The target is the invasion associated locus B family protein from Hyphomicrobiales.

Target sequence: MKQTVKLKTAILSLALVAGLAGPASAQDAPALPGGASSLTETYGDWRVACQLVEEAKHCVMSQQQLRQDGQRVVTIELQTGPDAALVGTLVLPFGLQLDAGATLQVDEQPAMAPLSFHTCLPAGCIIRVRFDSETVTGLRAGTKLQAATRTADTGTEFSIAISLSGFTAALDRLTALSA

Starting binder, a 70-residue minibinder: MSELEKFFEENGPSKFQQELMRQYAEEFGEERALELLREFAAEGLFDDEENSDKSFFLAMHLIRMFLESQ

Backbone model:
Amino acid sequence: MKQTVKLKTAILSLALVAGLAGPASAQDAPALPGGASSLTETYGDWRVACQLVEEAKHCVMSQQQLRQDGQRVVTIELQTGPDAALVGTLVLPFGLQLDAGATLQVDEQPAMAPLSFHTCLPAGCIIRVRFDSETVTGLRAGTKLQAATRTADTGTEFSIAISLSGFTAALDRLTALSA
Amino acid sequence: MSELEKFFEENGPSKFQQELMRQYAEEFGEERALELLREFAAEGLFDDEENSDKSFFLAMHLIRMFLESQ
Repeated sequence: MKQTVKLKTAILSLALVAGLAGPASAQDAPALPGGASSLTETYGDWRVACQLVEEAKHCVMSQQQLRQDGQRVVTIELQTGPDAALVGTLVLPFGLQLDAGATLQVDEQPAMAPLSFHTCLPAGCIIRVRFDSETVTGLRAGTKLQAATRTADTGTEFSIAISLSGFTAALDRLTALSA
Repeated sequence: MSELEKFFEENGPSKFQQELMRQYAEEFGEERALELLREFAAEGLFDDEENSDKSFFLAMHLIRMFLESQ
């Protein structure tokens, strides 16, 4: 029967076409899941983002809060550092007393030493942060990280709460991806 | 020579930093990315005394969040 021979030829042609599909280059980039060159994942109020640069992955966890009009209220970004520390950047709005610095506090834990502003950029005013391993333990157990400073115009206390919802899950993922 | 490559010559970033900047330019467009990179350079964002690749990645991630929120 002629159909049996034609069917075998068609199967061989499909196999050759499938054989030309080759693996996507992304499946051979083992630094990120699925061979991706970048990833973004959300854990509660925290985002984990990674990017391949020079065949190495670089990861950060972050939170950004916006007003309903799109104005930035606070941004925090963190990376793993030595000795189970976290290092990163806190961005606060303009209009603050820069020489007063800012104080961070996890829930009802003792407030951290005051931090100095580093500089102001179009995105906001920058504070460099370092959380040692003891502080990181407190963050994992906490519900909010409070950043307190003063307004420049009236000297009124200005405070923003950074949610710690999903912080532990984001940090575990950041640590696993950074290994 | 593109404006991005001219920025690299004038500011002297590492190979890592150049590659990260190219990736941002591909994603957000060279003109917009370069405008923000020049503004941040002028404000001293890249004047970290160690000029470490880790600190640079944090600064570039901040730029990304700024671009995404516009």

The structures and binding effects described here are all computed from a structural model; they are likely, but no experiment has verified them.

## Mutant 1: Q23→L, K54→H, A59→E, L62→V

Predicted binding to the target is examined for the Q23→L, K54→H, A59→E, L62→V mutant, and the result is a loss relative to the running best, here the starting design. In helix 2, binder Q23 hydrogen-bonds to target Q51 and to the backbone of L52; L23 packs on P122 instead. In helix 4, K54 gives up its packing on Q79 and its bond to the backbone of T80, and V62 has no steady contact where L62 packs on T75 and V91. E59 does gain a salt bridge with R72. Leucine's side chain cannot hydrogen-bond, which probably contributes, but the whole binder sits differently, so no single edit can be blamed.

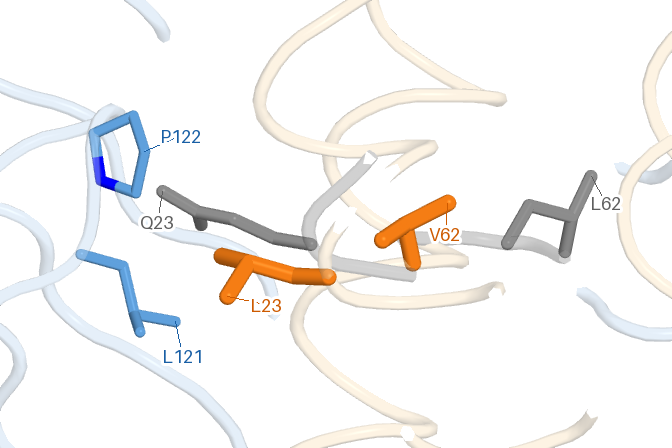
Q23→L and L62→V near target L121 and P122, with the old side chains in gray, the new ones in orange and the target's residues in blue; the old binder is laid onto the new pose. Dashes in these pictures mark polar contacts in a single prediction; only those that persist from model to model count as bonds in the text.

## Mutant 2: E19→F, F57→H

E19→F with F57→H yields a binder that, compared to the running best, is predicted to grip the target far less firmly. In the running best, helix 2 residue E19 packs on target V53 and E54, while helix 4 residue F57 packs on Q51, H58 and V60. The model finds no dependable placement for the mutant, so its new contacts cannot be read. Histidine is more polar than phenylalanine and may suit V60 less well, but the two edits are not separated.

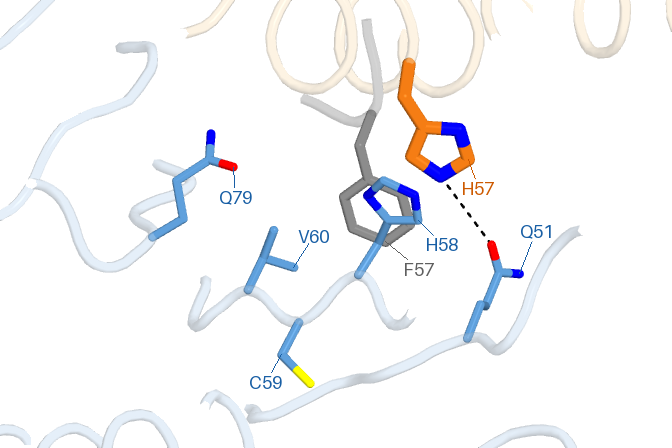
F57→H beside target Q51, H58, C59, V60 and Q79.

## Mutant 3: F66→W

This mutant carries one edit, F66→W in helix 4, and its predicted verdict is neutral for binding. F66 packs on target R72 and A123, and W66 packs on the same two residues. One large aromatic side chain replaces another, which probably explains the parity. The edit is not carried forward.

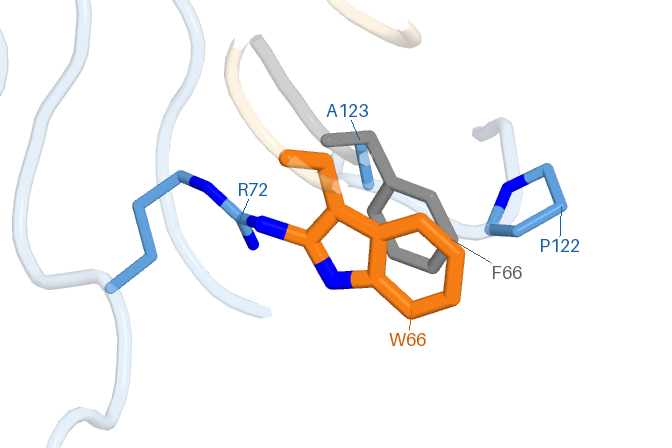
F66→W against target R72, P122 and A123.

## Mutant 4: F16→Y, E19→K, F57→W, H61→N

The F16→Y, E19→K, F57→W, H61→N mutant is compared with the running best, and its predicted binding is judged worse. Several new contacts look attractive: in helix 2, Y16 keeps its packing on target V53 and H58 and adds a hydrogen bond to H58, while K19 forms a salt bridge with E54. In helix 4, W57 hydrogen-bonds to Q51, and N61 keeps the bond to E77 but loses H61's packing on V60. The binder shifts, however, and Q23 loses both its hydrogen bonds, to Q51 and to the backbone of L52. Those losses may outweigh the gains; which edit causes them is unclear.

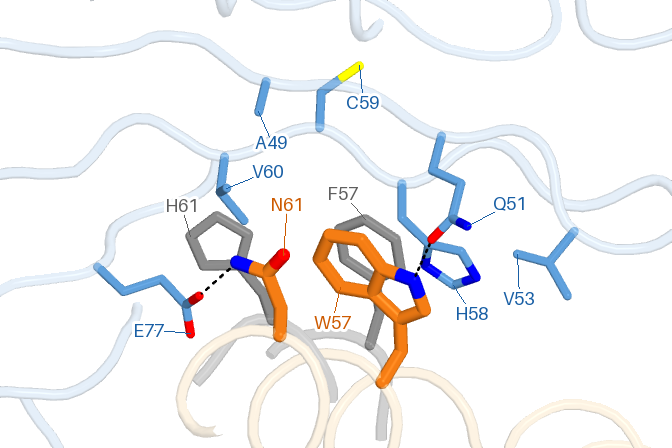
F57→W and H61→N near target A49, Q51, V53, H58, C59, V60 and E77.

## Mutant 5: A59→Y

Predicted binding is examined for the A59→Y mutant, and the result is a gain over the running best. A59, in helix 4, makes only slight contact with target E77. Y59 packs on I126 and hydrogen-bonds to R128. Tyrosine offers both an aromatic ring and a polar hydroxyl, which likely suits this pair of neighbors. As the only edit, it can take the credit, and Y59 joins the running best.

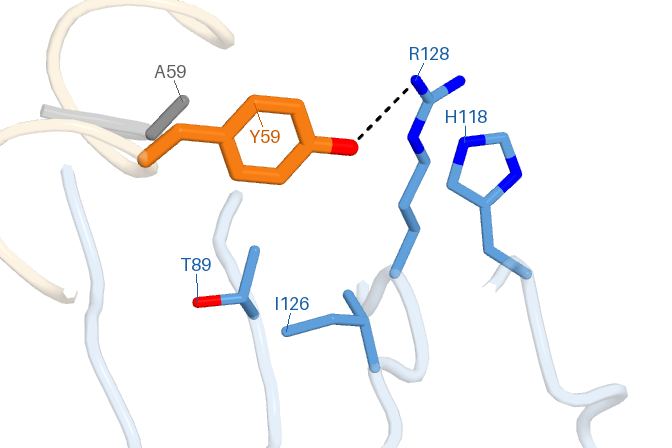
A59→Y among target T89, H118, I126 and R128.

## Mutant 6: Q23→E, K54→A, M65→E, F66→Y

Q23→E, K54→A, M65→E and F66→Y together yield a binder that, compared to the running best, is predicted to grip the target less firmly. E23 keeps the hydrogen bond to target Q51 but not the one to the backbone of L52. A54 loses K54's bond to the backbone of T80. E65 gives up M65's packing on S62, T75 and E77 for a salt bridge with R47, while E68 loses its own salt bridge with that same arginine. Y66 packs on P122 and A123 but no longer on R72. The new charge pair thus appears to replace an old one rather than add to it, though the edits' shares remain unknown.

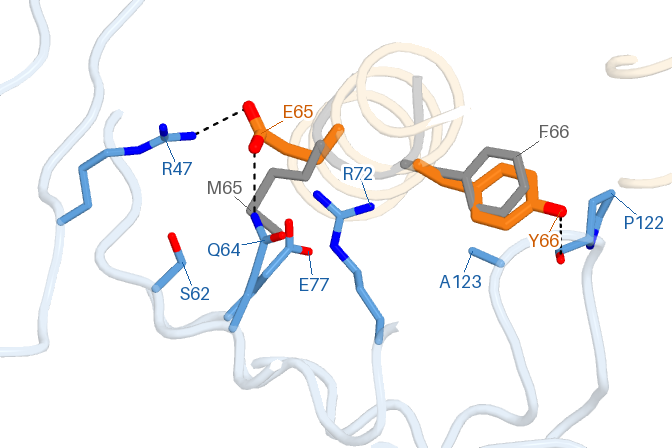
M65→E and F66→Y near target R47, S62, Q64, R72, E77, P122 and A123.

## Mutant 7: E19→D, Y59→H

Here E19→D joins Y59→H, and the predicted verdict is destabilizing for binding. D19 still packs on target E54, a residue of like charge, but loses V53. H59 has no steady contact, so Y59's packing on I126 and hydrogen bond to R128 both disappear. K15 gains a salt bridge with E54, which evidently does not make up the difference. The loss of Y59's contacts is a plausible cause, given what A59→Y adds on its own, but E19→D may contribute. Y59 stays in the running best.

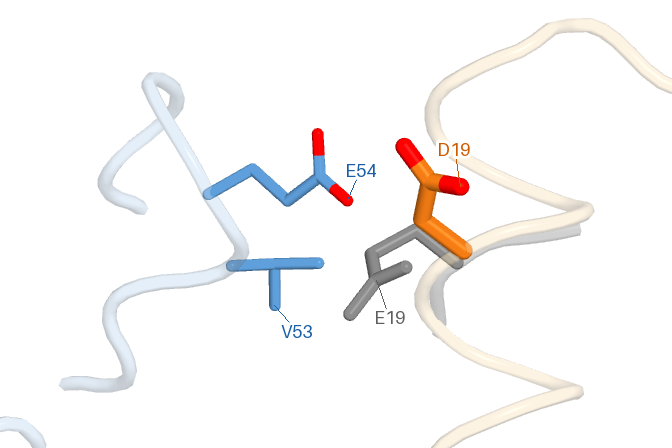
E19→D beside target V53 and E54.

## Mutant 8: E19→L

The E19→L mutant is set against the running best, and its predicted binding is judged equivalent. L19 packs on target E54 but no longer on V53, and nearby Q23 loses its hydrogen bond to the backbone of L52. Removing a negative charge near E54 may offset these small losses. The running best keeps E19.

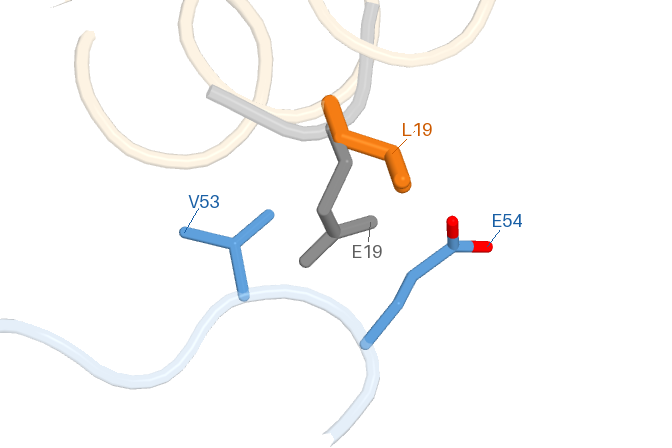
E19→L beside target V53 and E54.

## Mutant 9: I63→M, F66→M

Predicted binding is examined for the I63→M, F66→M mutant, and the result is a gain over the running best. Both positions lie in helix 4. I63 has no steady target contact, whereas M63 packs on L121. M66 keeps F66's packing on R72 and A123 and adds P122, although F66's backbone hydrogen bond to R72 goes. Methionine's long nonpolar side chain probably suits this patch, but the edits are not tested apart. Both enter the running best.

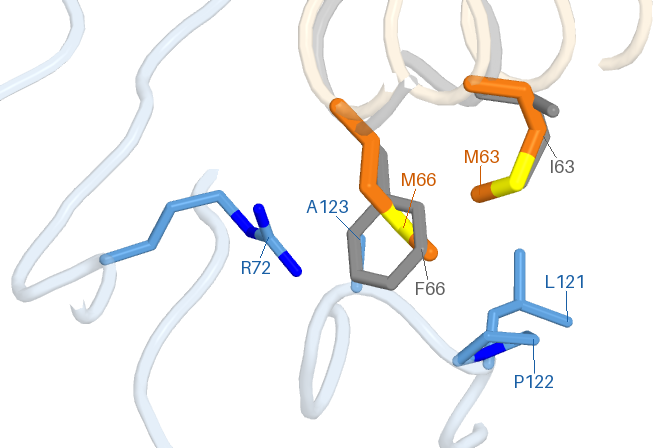
I63→M and F66→M near target R72, L121, P122 and A123.

## Mutant 10: L20→F

L20→F yields a binder that, compared to the running best, is predicted to grip the target less firmly. In helix 2, L20 packs on target V53; F20 packs on Q51 instead. Elsewhere, Q23 loses its bond to the backbone of L52, L58 its packing on T89, and Y59 its hydrogen bond to R128. The larger ring probably disturbs its surroundings, and here the single edit is responsible.

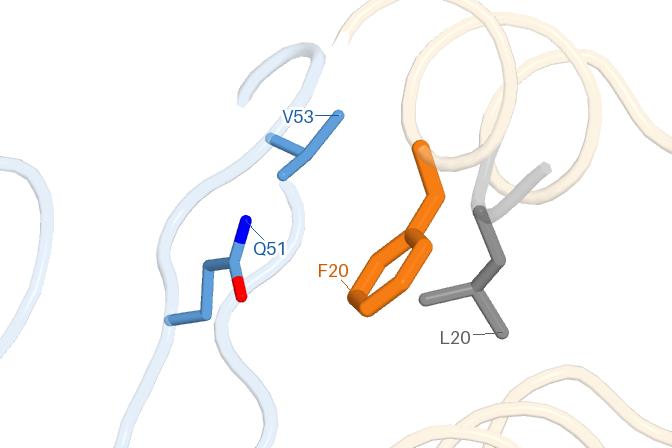
L20→F beside target Q51 and V53.

## Mutant 11: F16→K, M65→E

This mutant combines F16→K with M65→E, and its predicted verdict is destabilizing for binding. F16 packs on target V53 and H58, but K16 only grazes V53. E65 again trades packing on S62, T75 and E77 for a salt bridge with R47. Lysine's charge is a likely poor match for nonpolar V53, though the two edits' effects cannot be divided.

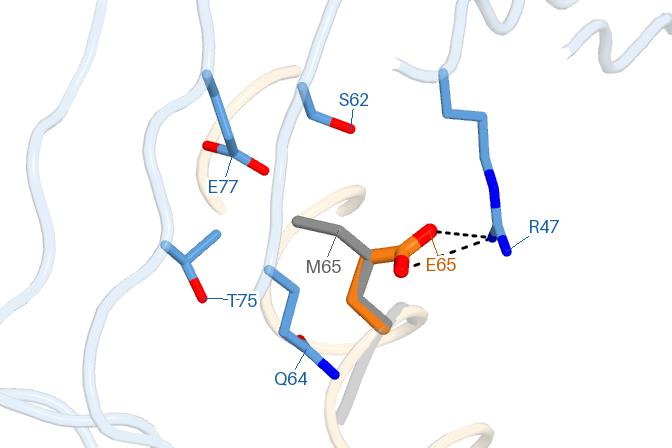
M65→E near target R47, S62, Q64, T75 and E77.

## Mutant 12: F16→Y, E19→D, F57→Y, L58→A

The F16→Y, E19→D, F57→Y, L58→A mutant is compared with the running best, and its predicted binding is judged far worse. Y16 and Y57 keep their predecessors' packing and even extend it, to target A56 and C59 respectively. D19 lies near like-charged E54 without packing. In helix 4, L58 packs on V60, E77, Q79, G88 and T89, while A58 makes only slight contact with three of them. Alanine's small size is a likely part of the loss, but not a proven sole cause.

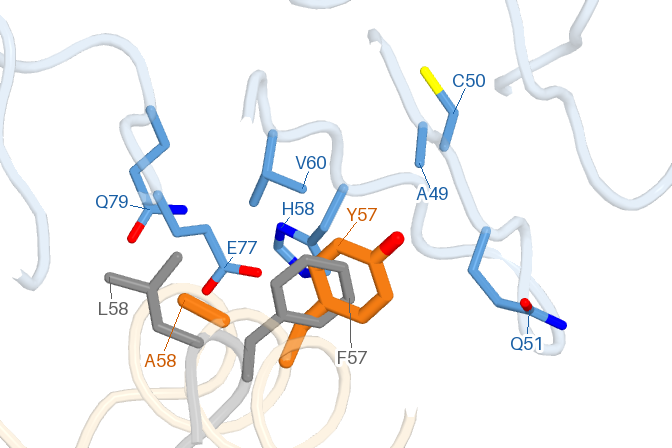
F57→Y and L58→A near target A49, C50, Q51, H58, V60, E77 and Q79.

## Mutant 13: E50→D, F57→E

Predicted binding is examined for the E50→D, F57→E mutant, and the result is a large loss relative to the running best. E50, in a loop, makes a backbone hydrogen bond to target R128; F57 packs on Q51, H58 and V60. The mutant has no reliable modelled placement, so its contacts stay unknown. A negative charge at 57 probably fits poorly beside nonpolar V60, but E50→D is not ruled out.

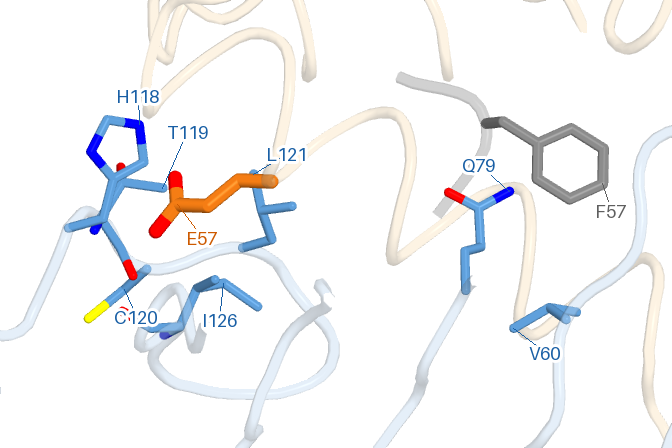
F57→E near target V60, Q79, H118, T119, C120, L121 and I126, with the mutant laid onto the earlier design's pose.

## Mutant 14: L20→H, K54→H

L20→H with K54→H yields a binder that, compared to the running best, is predicted to grip the target less firmly. H20 still packs on target V53, as L20 does. H54 keeps K54's packing on Q79 but loses V87 and the hydrogen bond to the backbone of T80. The shorter side chain at 54 may account for this, though histidine at 20 could also cost something.

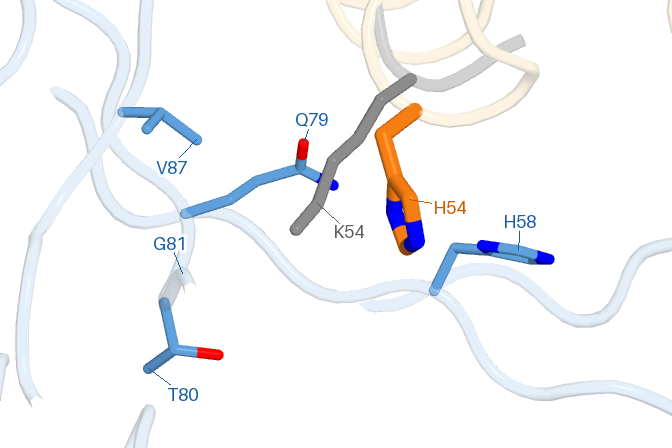
K54→H near target H58, Q79, T80, G81 and V87.

## Mutant 15: F57→M, L58→E

Two neighbors in helix 4 change here, F57→M and L58→E, and the predicted verdict is strongly destabilizing for binding. M57 packs only on target H58, losing Q51 and V60. E58 hydrogen-bonds to Q79 and T89 but drops its packing on V60 and G88. Q23 also loses both its hydrogen bonds. A charged side chain probably cannot replace leucine's nonpolar packing, but the edits' shares are unresolved.

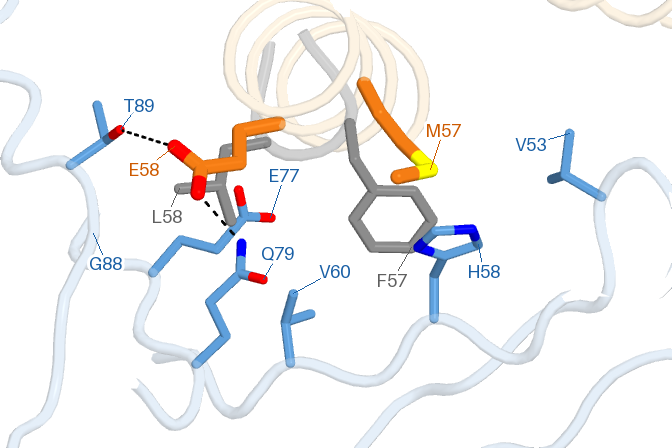
F57→M and L58→E near target V53, H58, V60, E77, Q79, G88 and T89.

## Mutant 16: E19→R, Q23→E, E43→A, F57→Y

The E19→R, Q23→E, E43→A, F57→Y mutant is set against the running best, and its predicted binding is judged better. R19 packs on target E54, though not on V53. E23 keeps the hydrogen bond to Q51 but loses the one to the backbone of L52. In helix 3, A43 packs on T119 and makes a backbone hydrogen bond to it, where E43 has only slight contacts. Y57 gains a hydrogen bond to Q51 and still packs on H58 and V60. Opposite charges at R19 and E54 likely help, but the credit belongs to the set. All four edits enter the running best.

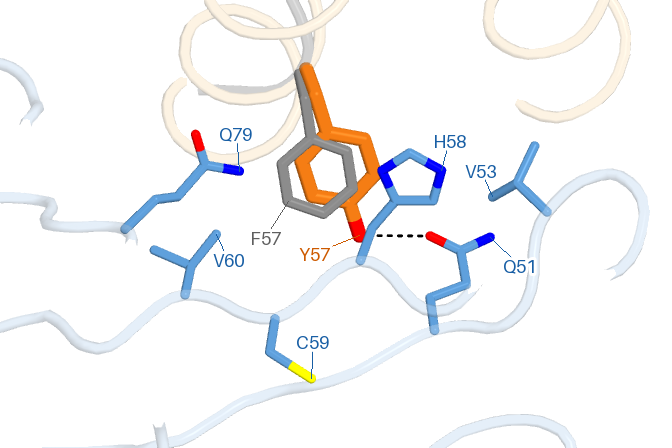
F57→Y near target Q51, V53, H58, C59, V60 and Q79.

## Mutant 17: R19→E, M66→F

Predicted binding is examined for the R19→E, M66→F mutant, and the result is a loss relative to the running best. E19 packs on target E54 but now carries the same charge. F66 keeps all of M66's packing, on R72, P122 and A123. Elsewhere, E50 loses its hydrogen bond to H118, and Y59 its packing on L121. Like charges at 19 and 54 are a plausible reason, though M66→F may also contribute.

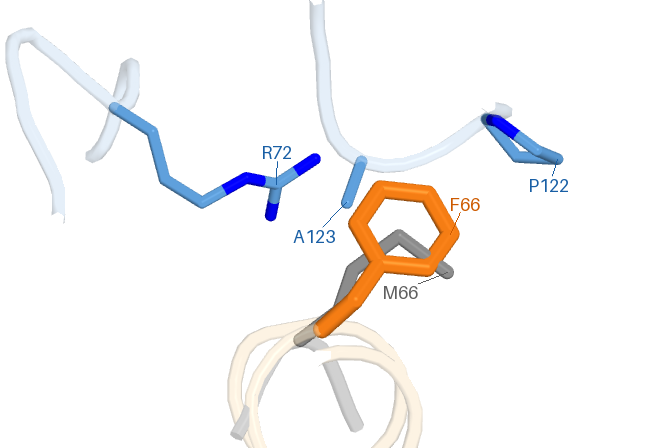
M66→F against target R72, P122 and A123.

## The overall best

The overall best is mutant 16, which differs from the starting design by E19→R, Q23→E, E43→A, F57→Y, A59→Y, I63→M and F66→M. Its predicted binding is far better than the start's.

Final binder: MSELEKFFEENGPSKFQQRLMREYAEEFGEERALELLREFAAAGLFDDEENSDKSFYLYMHLMRMMLESQ

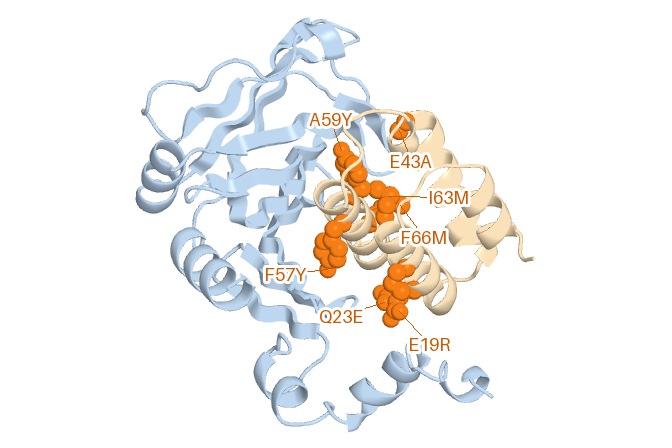
The whole final complex, with the target in pale blue, the binder in pale orange and the side chains that differ from the start as orange spheres.

## What this target wants from a binder

The predictions favor a helix 4 that carries most of the interface. Position 58 calls for a nonpolar side chain of leucine's size against target V60, Q79 and G88; alanine and glutamate there both appear in large losses. Position 57 favors an aromatic, with tyrosine present in the best design, although tyrosine and tryptophan also occur in losing sets. Tyrosine at 59 has the clearest support, reaching I126 and R128. Methionines at 63 and 66 suit the patch around L121, P122 and A123, and tryptophan at 66 does as well as phenylalanine. Lysine at 54 is best kept for Q79 and the backbone of T80, and methionine at 65 looks safer than glutamate, despite the salt bridge glutamate makes with R47.

In helix 2, the predictions favor phenylalanine at 16 and leucine at 20, both near V53; phenylalanine at 20 is harmful by itself. Position 23 should be able to hydrogen-bond to Q51. Position 19 is more forgiving: leucine matches glutamate, and arginine suits E54's charge, but its separate benefit is untested.

The things to avoid are negative charge near E54, charged side chains in the nonpolar packing at 57 and 58, and new salt bridges bought by giving up established packing. Most of these lessons rest on edits made together, so they are guides to the next test, not settled rules.